# Editing a minibinder against an Lcl C-terminal domain

The target is a bacterial Lcl C-terminal domain-containing protein.

Target sequence: MGSEKSRFLKRDDGTVYDSVTSVTWMANDSFLDLERDVSYSEAEDYVKETNKKKVGGYGDWRIPNIHEASSIFDKEKLNKDSKGGDIFLDSVFPPGAANCTWTSSTRGKEAQIMFYANGCPYWYQKDDKTISHAVRLVRRDN

Starting binder: MEEAIEFIRELIKILREILEELRETLKKIQEAFEEAEKKEEGVDDEILRKIRSEIEKYFLMAYLELYEMKKVLKKELKELEEEEEQ

This is the structural model for those sequences.
């Protein structure tokens, strides 16, 4: 019975380590950082800027793949998106983020998003802004 | 006042159930597309991708509309419950 080990370790530098997948996330998504939505190409620019700033001391941030993005969905963990809607992410991730993230799963002019209100992936046009979009960046130690 | 509060609670419960059914139905549809993509039986991948994207778009839009309706009802319920406490 000892204490249960926490899955997520929040660091003082704005990063979150996930012990289950062994990747490091930014605590904020692009919406929390930029206060605006991003298209896929704008998400790629955000990656470049985040790496230039060396957030957390890292220069290898990237758009998550669909499996990484899916792995942080947790129906037992209630959180709030930027409009006060329910999303399901551990509270280690600050409230007020977007309700989805772009992923690196792409095909032509489309990319998959992971939607944190229900944990389902959706194919979406990279340049369509009908629905709010953001990205939560990830990286892995060498 | 009590009757209105209980009625709104029932509406929220119904919306929650519909949202879960939408999620489950979408997952079954996505699984069907994934199985069709594994077969080499002449189904055009470009056609499959287009149909899947359109279906997913409508499911997302429907989900978001009901999700927003539920959020509005929860806000109204909270306000009514606070007035009852006054």
């Amino acid at each position: 019975m000892g204490s249960e080990k926490s899955r997520f370790l929040k660091r003082d530098d704005g990063t979150v380590y996930d012990s289950v997948t062994s990747v490091t996330w930014m605590a904020n998504d692009s919406f929390l950082d930029l206060e605006r939505d991003v298209s896929y190409s704008e998400a790629e620019d955000y990656v470049k800027e985040t790496n230039k700033k060396k957030v957390g001391g890292y220069g290898d941030w990237r758009i998550p793949n669909i499996h990484e993005a899916s792995s942080i969905f947790d129906k037992e963990k209630l959180n709030k998106d930027s409009k006060g809607g329910d999303i399901f992410l551990d509270s280690v991730f600050p409230p007020g983020a977007a309700n989805c993230t772009w992923t690196s799963s792409t095909r032509g002019k489309e990319a998959q998003i992971m939607f944190y209100a229900n944990g389902c992936p959706y194919w979406y046009q990279k340049d369509d802004k009908t629905i709010s979009h953001a990205v939560r960046l990830v990286r892995r130690d060498n | 006042m009590e009757e209105a509060i209980e009625f709104i609670r029932e509406l929220i419960k119904i919306l929650r159930e519909i949202l879960e059914e939408l999620r489950e139905t979408l997952k079954k549809i996505q699984e069907a597309f994934e199985e069709a993509e594994k077969k080499e039986e002449g189904v055009d991948d470009e056609i499959l991708r287009k149909i899947r994207s359109e279906i997913e778009k409508y499911f997302l839009m429907a989900y978001l509309e009901l999700y927003e309706m539920k959020k509005v009802l929860k806000k109204e319920l909270k306000e009514l419950e606070e007035e009852e406490e006054q």

Every structure and effect described here comes from comparing computed predictions, not from measurement.

## Mutant 1: L26T + L60H

Binder L26, on helix 1, rests against the target's C120 and Y122, while L60, on helix 2, meets target F115, Y122, Y124 and I131. Predicted affinity increases greatly, and this mutant becomes the current lead.

T26 keeps the leucine's partners. H60 gives up I131 but stays among the aromatic rings and hydrogen-bonds to Y124. A ring that can both pack and bond may suit this patch, though the paired edits share the credit.

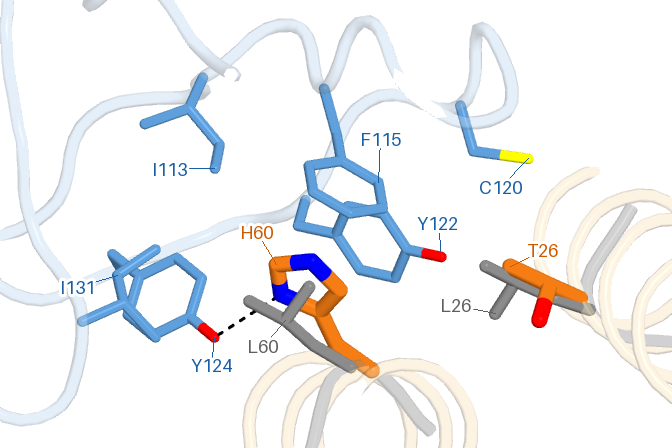
L60H and L26T near target F115, C120, Y122 and Y124, with old side chains gray, new ones orange and target residues blue. In every panel, a dashed line is a polar contact in that particular model; the text follows the consensus of the predictions, so the two can differ.

## Mutant 2: R52W + K57A

On helix 2, R52 touches the target's W123 and sits near the like-charged R107. K57 lies against target Y124 and T130 and forms a salt bridge with D128. Computed binding goes down sharply, so both edits are dropped.

Neither new residue holds a steady contact, and binder R49 loses its backbone hydrogen bond to target R107. Losing contacts without replacing them is the likely cost.

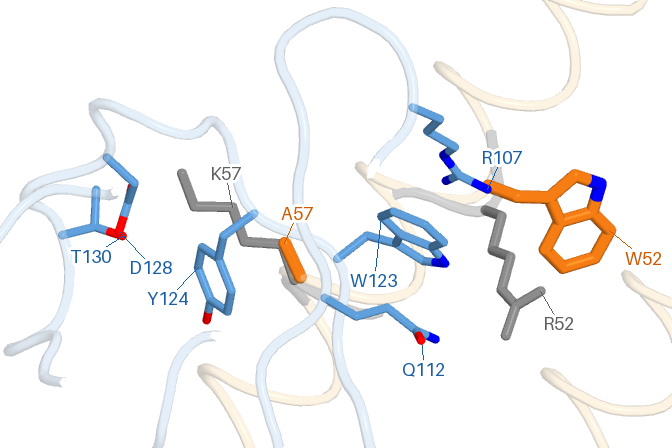
K57A and R52W with target R107, W123, Y124 and D128.

## Mutant 3: R23S + K71E

R23, on helix 1, hydrogen-bonds to the backbone of target N118, and K71, on helix 2, to that of target K83. The modelled interaction gets weaker, and the current lead stands.

S23 still bonds to N118. E71 loses the K83 bond and brings negative charge near the target's D86, a plausible source of repulsion.

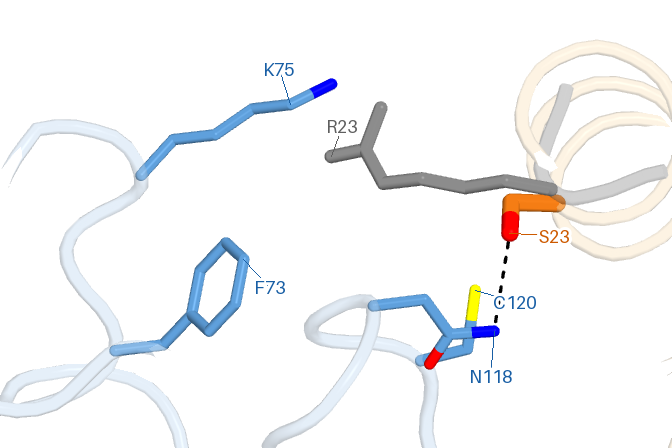
R23S with target K75, N118 and C120.

## Mutant 4: R52E

Binder R52 leans on the target's W123, with its positive charge close to R107. With glutamate here, computed binding goes up, making this the current lead.

E52 forms a salt bridge with R107. Turning repulsion into attraction apparently outweighs the lost W123 contact.

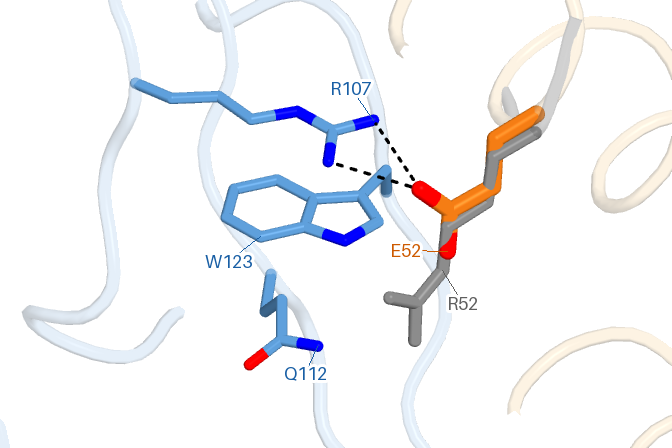
R52E with target R107, Q112 and W123.

## Mutant 5: H60F + L64I

Binder H60 sits among the target's F115, Y122 and Y124, bonding to Y124, and L64 touches F115. Predicted affinity decreases steeply, and neither edit is kept.

I64 still meets F115. F60 additionally reaches target I113 and I131 but cannot make the hydrogen bond, and binder K57 comes away from target Y124 and T130. Extra hydrophobic contact seems not to compensate.

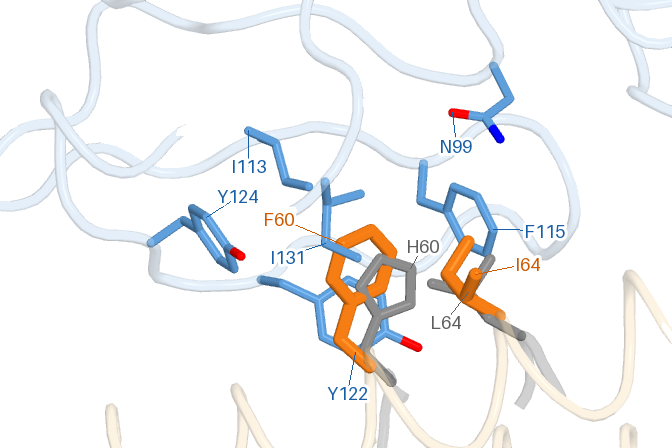
H60F and L64I with target I113, F115, Y124 and I131.

## Mutant 6: E56D + H60L

E56, on helix 2, hydrogen-bonds to the backbone of target W123, and H60 to target Y124. Computed binding goes down, leaving the current lead in place.

D56 preserves its bond and touches target Y122. L60 regains target I131 but lacks the Y124 bond, while binder K57 loses its contacts. Suspicion falls mainly on removing the histidine.

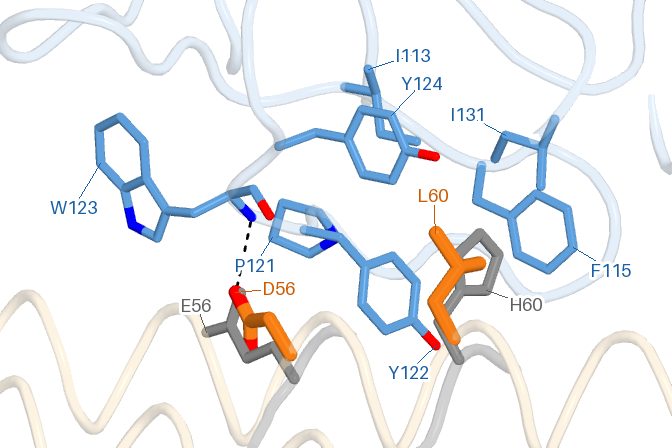
H60L and E56D with target Y122, W123, Y124 and I131.

## Mutant 7: Y63F

Y63, on helix 2, lies against the target's F115 and N118. The modelled interaction is essentially unchanged, and the edit is not adopted.

F63 has the same partners, which suggests the hydroxyl contributes little.

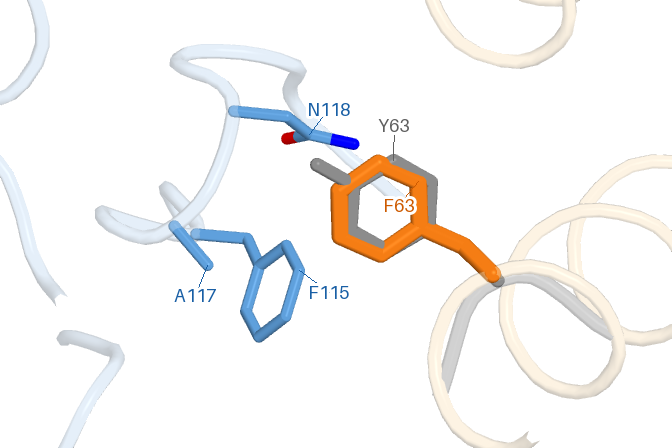
Y63F with target F115, A117 and N118.

## Mutant 8: R49A + E56Y

R49, on helix 2, packs against target R107 despite their like charges and bonds to it through the backbone. E56 bonds to the backbone of target W123. The modelled interaction gets much weaker, so the pair is discarded.

A49 retains the R107 contacts. Y56 lies against target Y122 and W123 without the hydrogen bond, and binder Q30 loses its bond to the backbone of target P121. A bulky ring may fit poorly along this strand.

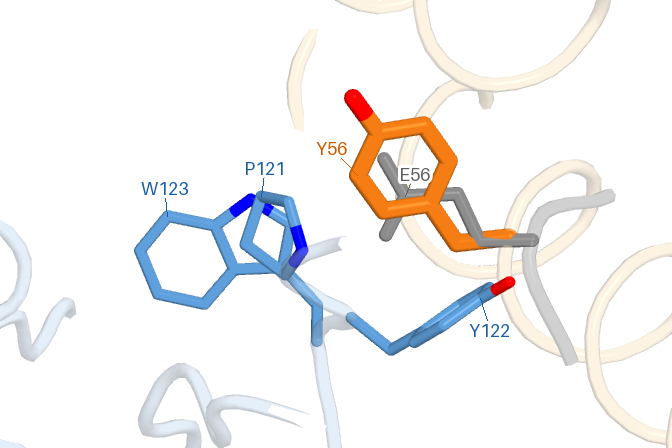
E56Y with target P121, Y122 and W123.

## Mutant 9: Y63E + Y67L

Binder Y63 touches the target's F115 and N118. One turn along, Y67 covers target G85, D86 and A117 and hydrogen-bonds to the D86 backbone. Predicted affinity decreases, and the current lead stays.

E63 keeps its partners, but L67 trades all of the tyrosine's for target F115. Leucine is probably too short to serve here, although the new charge at 63 could also contribute.

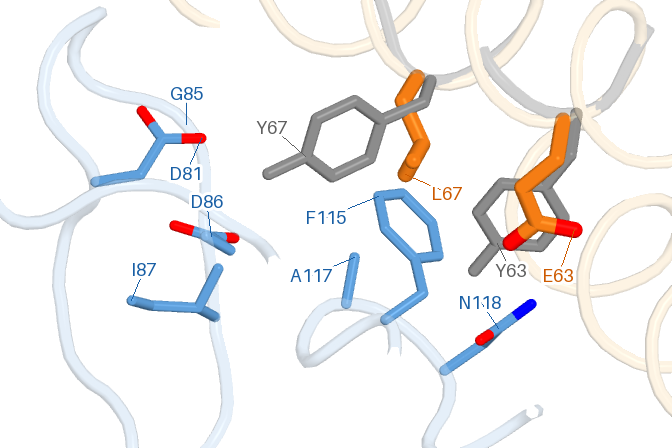
Y67L and Y63E with target G85, D86, F115 and N118.

## Mutant 10: T26A

In the current lead, T26 rests on the target's Y122. With alanine, computed binding goes down a long way, so threonine remains.

A26 only grazes target C120 and Y122. The position seems to need enough side chain to fill the gap.

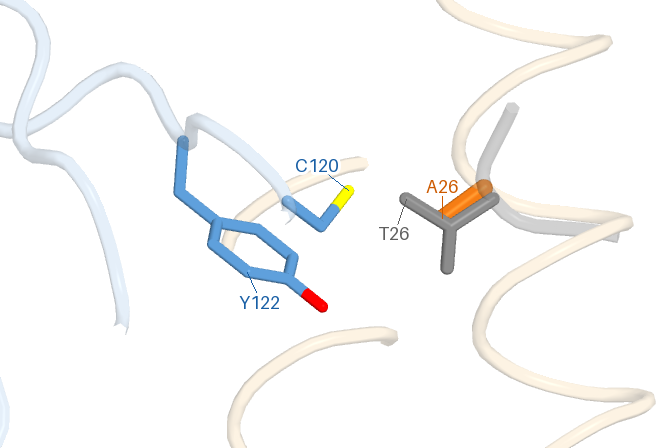
T26A with target C120 and Y122.

## Mutant 11: R49L + E52Q

Binder R49 and E52 both engage the target's R107, through packing and a backbone bond at 49 and a salt bridge at 52. Predicted affinity holds about level, and the current lead is retained.

L49 keeps those contacts without the repulsion, while Q52 hydrogen-bonds to R107. A neutral polar partner may suffice, or the two edits may offset each other.

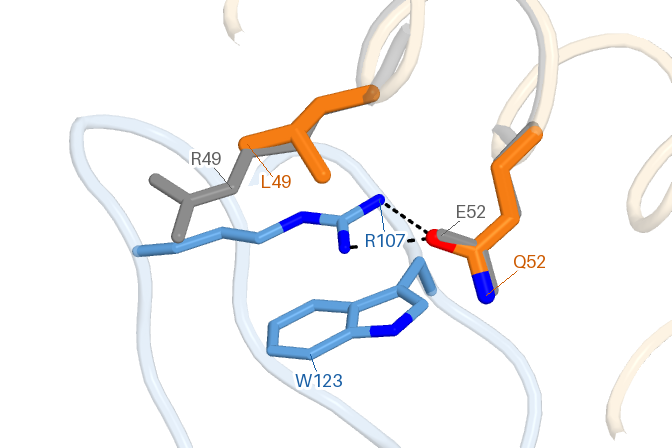
R49L and E52Q with target R107 and W123.

## Mutant 12: E52V

Binder E52 pairs with the target's R107. Valine makes the modelled interaction far weaker and is not carried forward.

V52 finds no lasting contact, and binder R49 loses its backbone bond to R107. A short nonpolar side chain presumably leaves that arginine without a suitable partner.

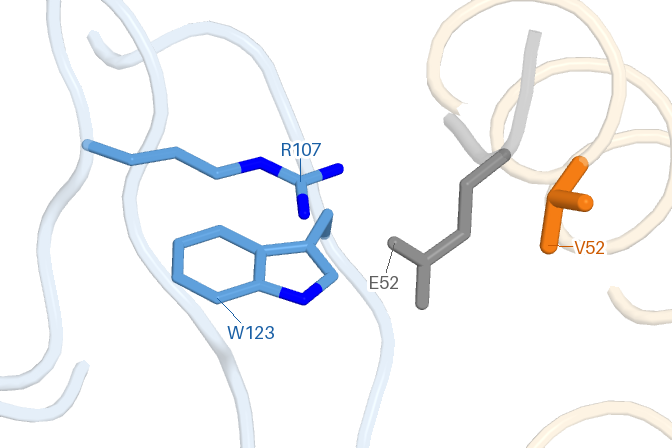
E52V with target R107 and W123.

## Mutant 13: K57I + Y67F

Binder K57 contacts the target's Y124, D128 and T130, and Y67 bonds to the backbone of target D86. Computed binding goes down, and both edits are set aside.

I57 retains only Y124. F67 packs as tyrosine did but has no hydroxyl for the bond. Either polar loss could be responsible.

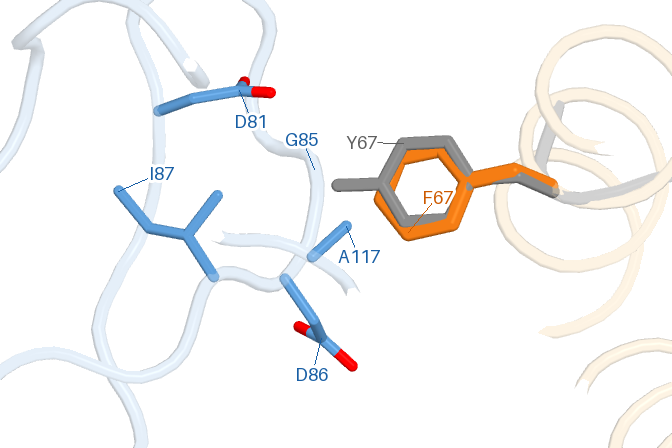
Y67F with target G85, D86 and A117.

## Mutant 14: Q30V

Q30, on helix 1, hydrogen-bonds to the backbone of target P121. Predicted affinity hardly moves, so glutamine stays.

V30 nestles against the proline instead, and this packing may make up for the bond.

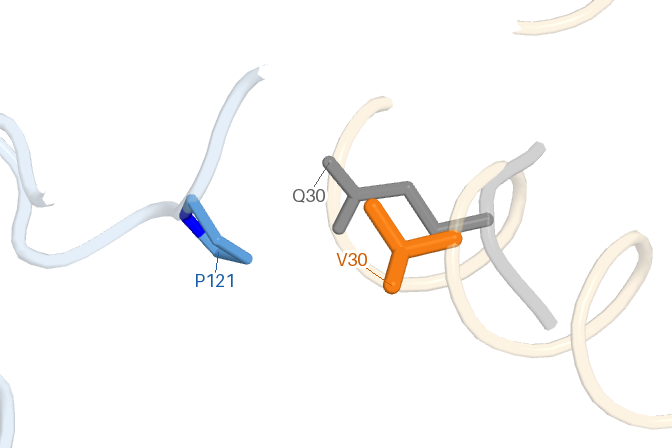
Q30V with target P121.

## Mutant 15: H60I + L64V

Binder H60 bonds to the target's Y124 and touches F115 and Y122, while L64 also meets F115. A large decrease in predicted affinity follows, and the current lead is unchanged.

V64 keeps F115. I60 gains target I131 but loses Y124 entirely, and binder R49 and S53 lose their bonds to target R107. This again points to the histidine, though every replacement has come with another edit.

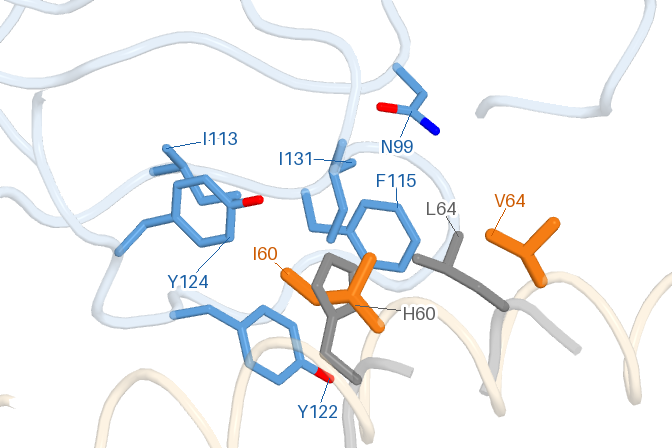
H60I and L64V with target F115, Y122, Y124 and I131.

## Mutant 16: K57Q + K71T

Binder K57 lies on the target's Y124 and T130 and pairs with D128, and K71 bonds to the backbone of target K83. The modelled interaction gets stronger, and this becomes the current lead.

Q57 keeps Y124 and bonds to the backbone of target W123, while T71 settles against target G84 and G85. Binder Y67 also gains a bond to target D81, and L64 regains target I131. A closer fit along helix 2 may explain the gain, which cannot be assigned to either edit alone.

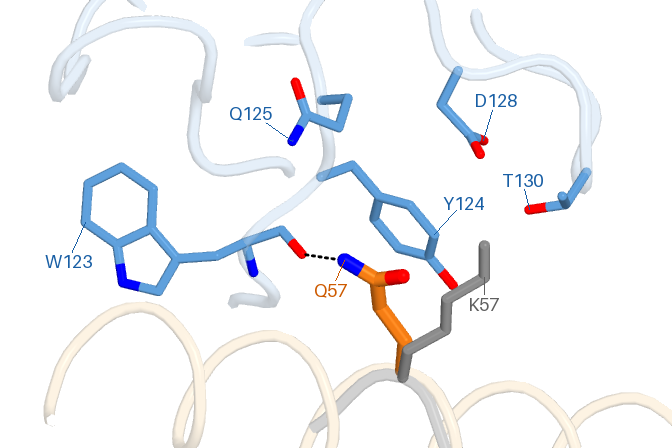
K57Q with target W123, Y124, D128 and T130.

## Mutant 17: K27M + E52L

K27, on helix 1, touches the target's C120, and E52 forms the salt bridge with target R107. Computed binding goes down, so neither edit is taken up.

M27 still touches C120. L52 makes no stable contact, and binder R49 loses its backbone bond to R107. The resemblance to E52V makes position 52 the likelier cause.

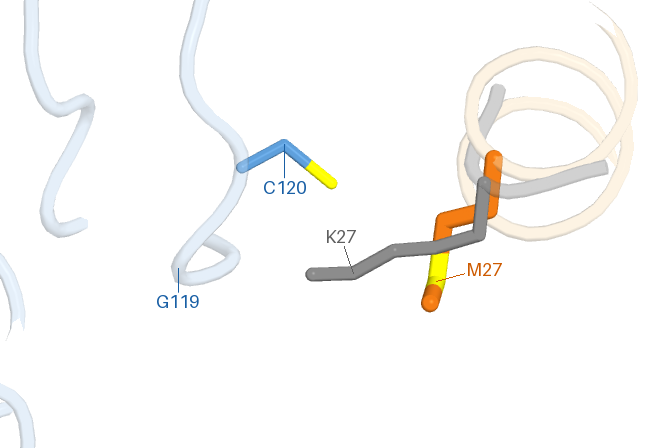
K27M with target G119 and C120.

## Mutant 18: E56D + Y63F

Binder E56 touches the target's Y122 and bonds to the W123 backbone, while Y63 meets target F115 and N118. The modelled interaction stays about the same, and the current lead is kept.

Both new residues preserve these contacts. This apparent tolerance of D56 suggests that H60L caused the decrease in mutant 6.

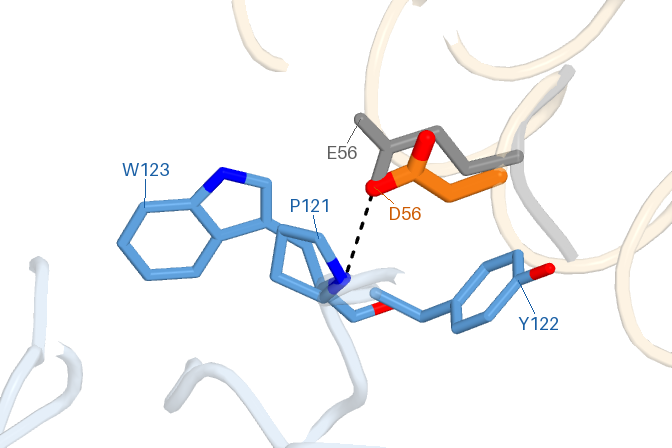
E56D with target P121, Y122 and W123.

## The final design

The best design is mutant 16, carrying L26T + R52E + K57Q + L60H + K71T. Its predicted affinity is far higher than the starting binder's, and its interface is modelled with confidence.

Final binder: MEEAIEFIRELIKILREILEELRETTKKIQEAFEEAEKKEEGVDDEILRKIESEIEQYFHMAYLELYEMKTVLKKELKELEEEEEQ

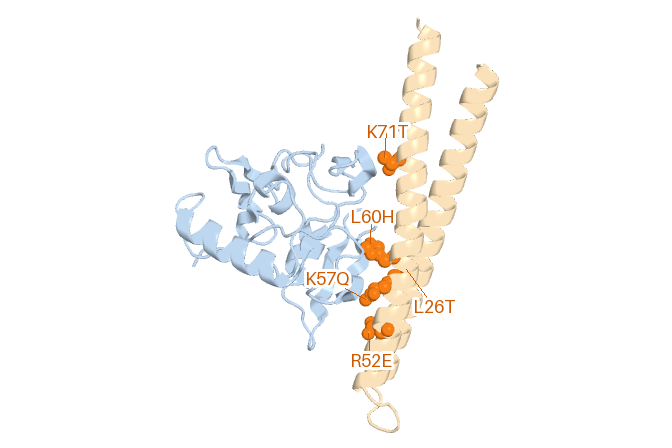
The final complex, with the target pale blue, the binder pale orange and side chains that differ from the start as orange spheres.

## What this target wants from a binder

Helix 2 carries most of the interface, and the predictions favor combining packing with well-placed polar groups. They prefer histidine at binder position 60, bonding to target Y124, and glutamate at 52, facing target R107. Glutamine at 52 is tolerated alongside R49L. Glutamate or aspartate at 56 and glutamine at 57 bond to the backbone of target W123.

Further along, the predictions favor tyrosine at 67 for target D81 and D86, and threonine at 71, tested together with Q57, against target G84 and G85. Position 63 accepts tyrosine or phenylalanine. On helix 1, threonine at 26 covers target C120 and Y122, and position 30 accepts glutamine or valine.

The clearest things to avoid are alanine at 26 and a nonpolar or positive side chain at 52. Paired edits also argue against purely hydrophobic residues at 57, 60 and 67, a bulky ring at 56, and negative charge at 71 beside the target's D86.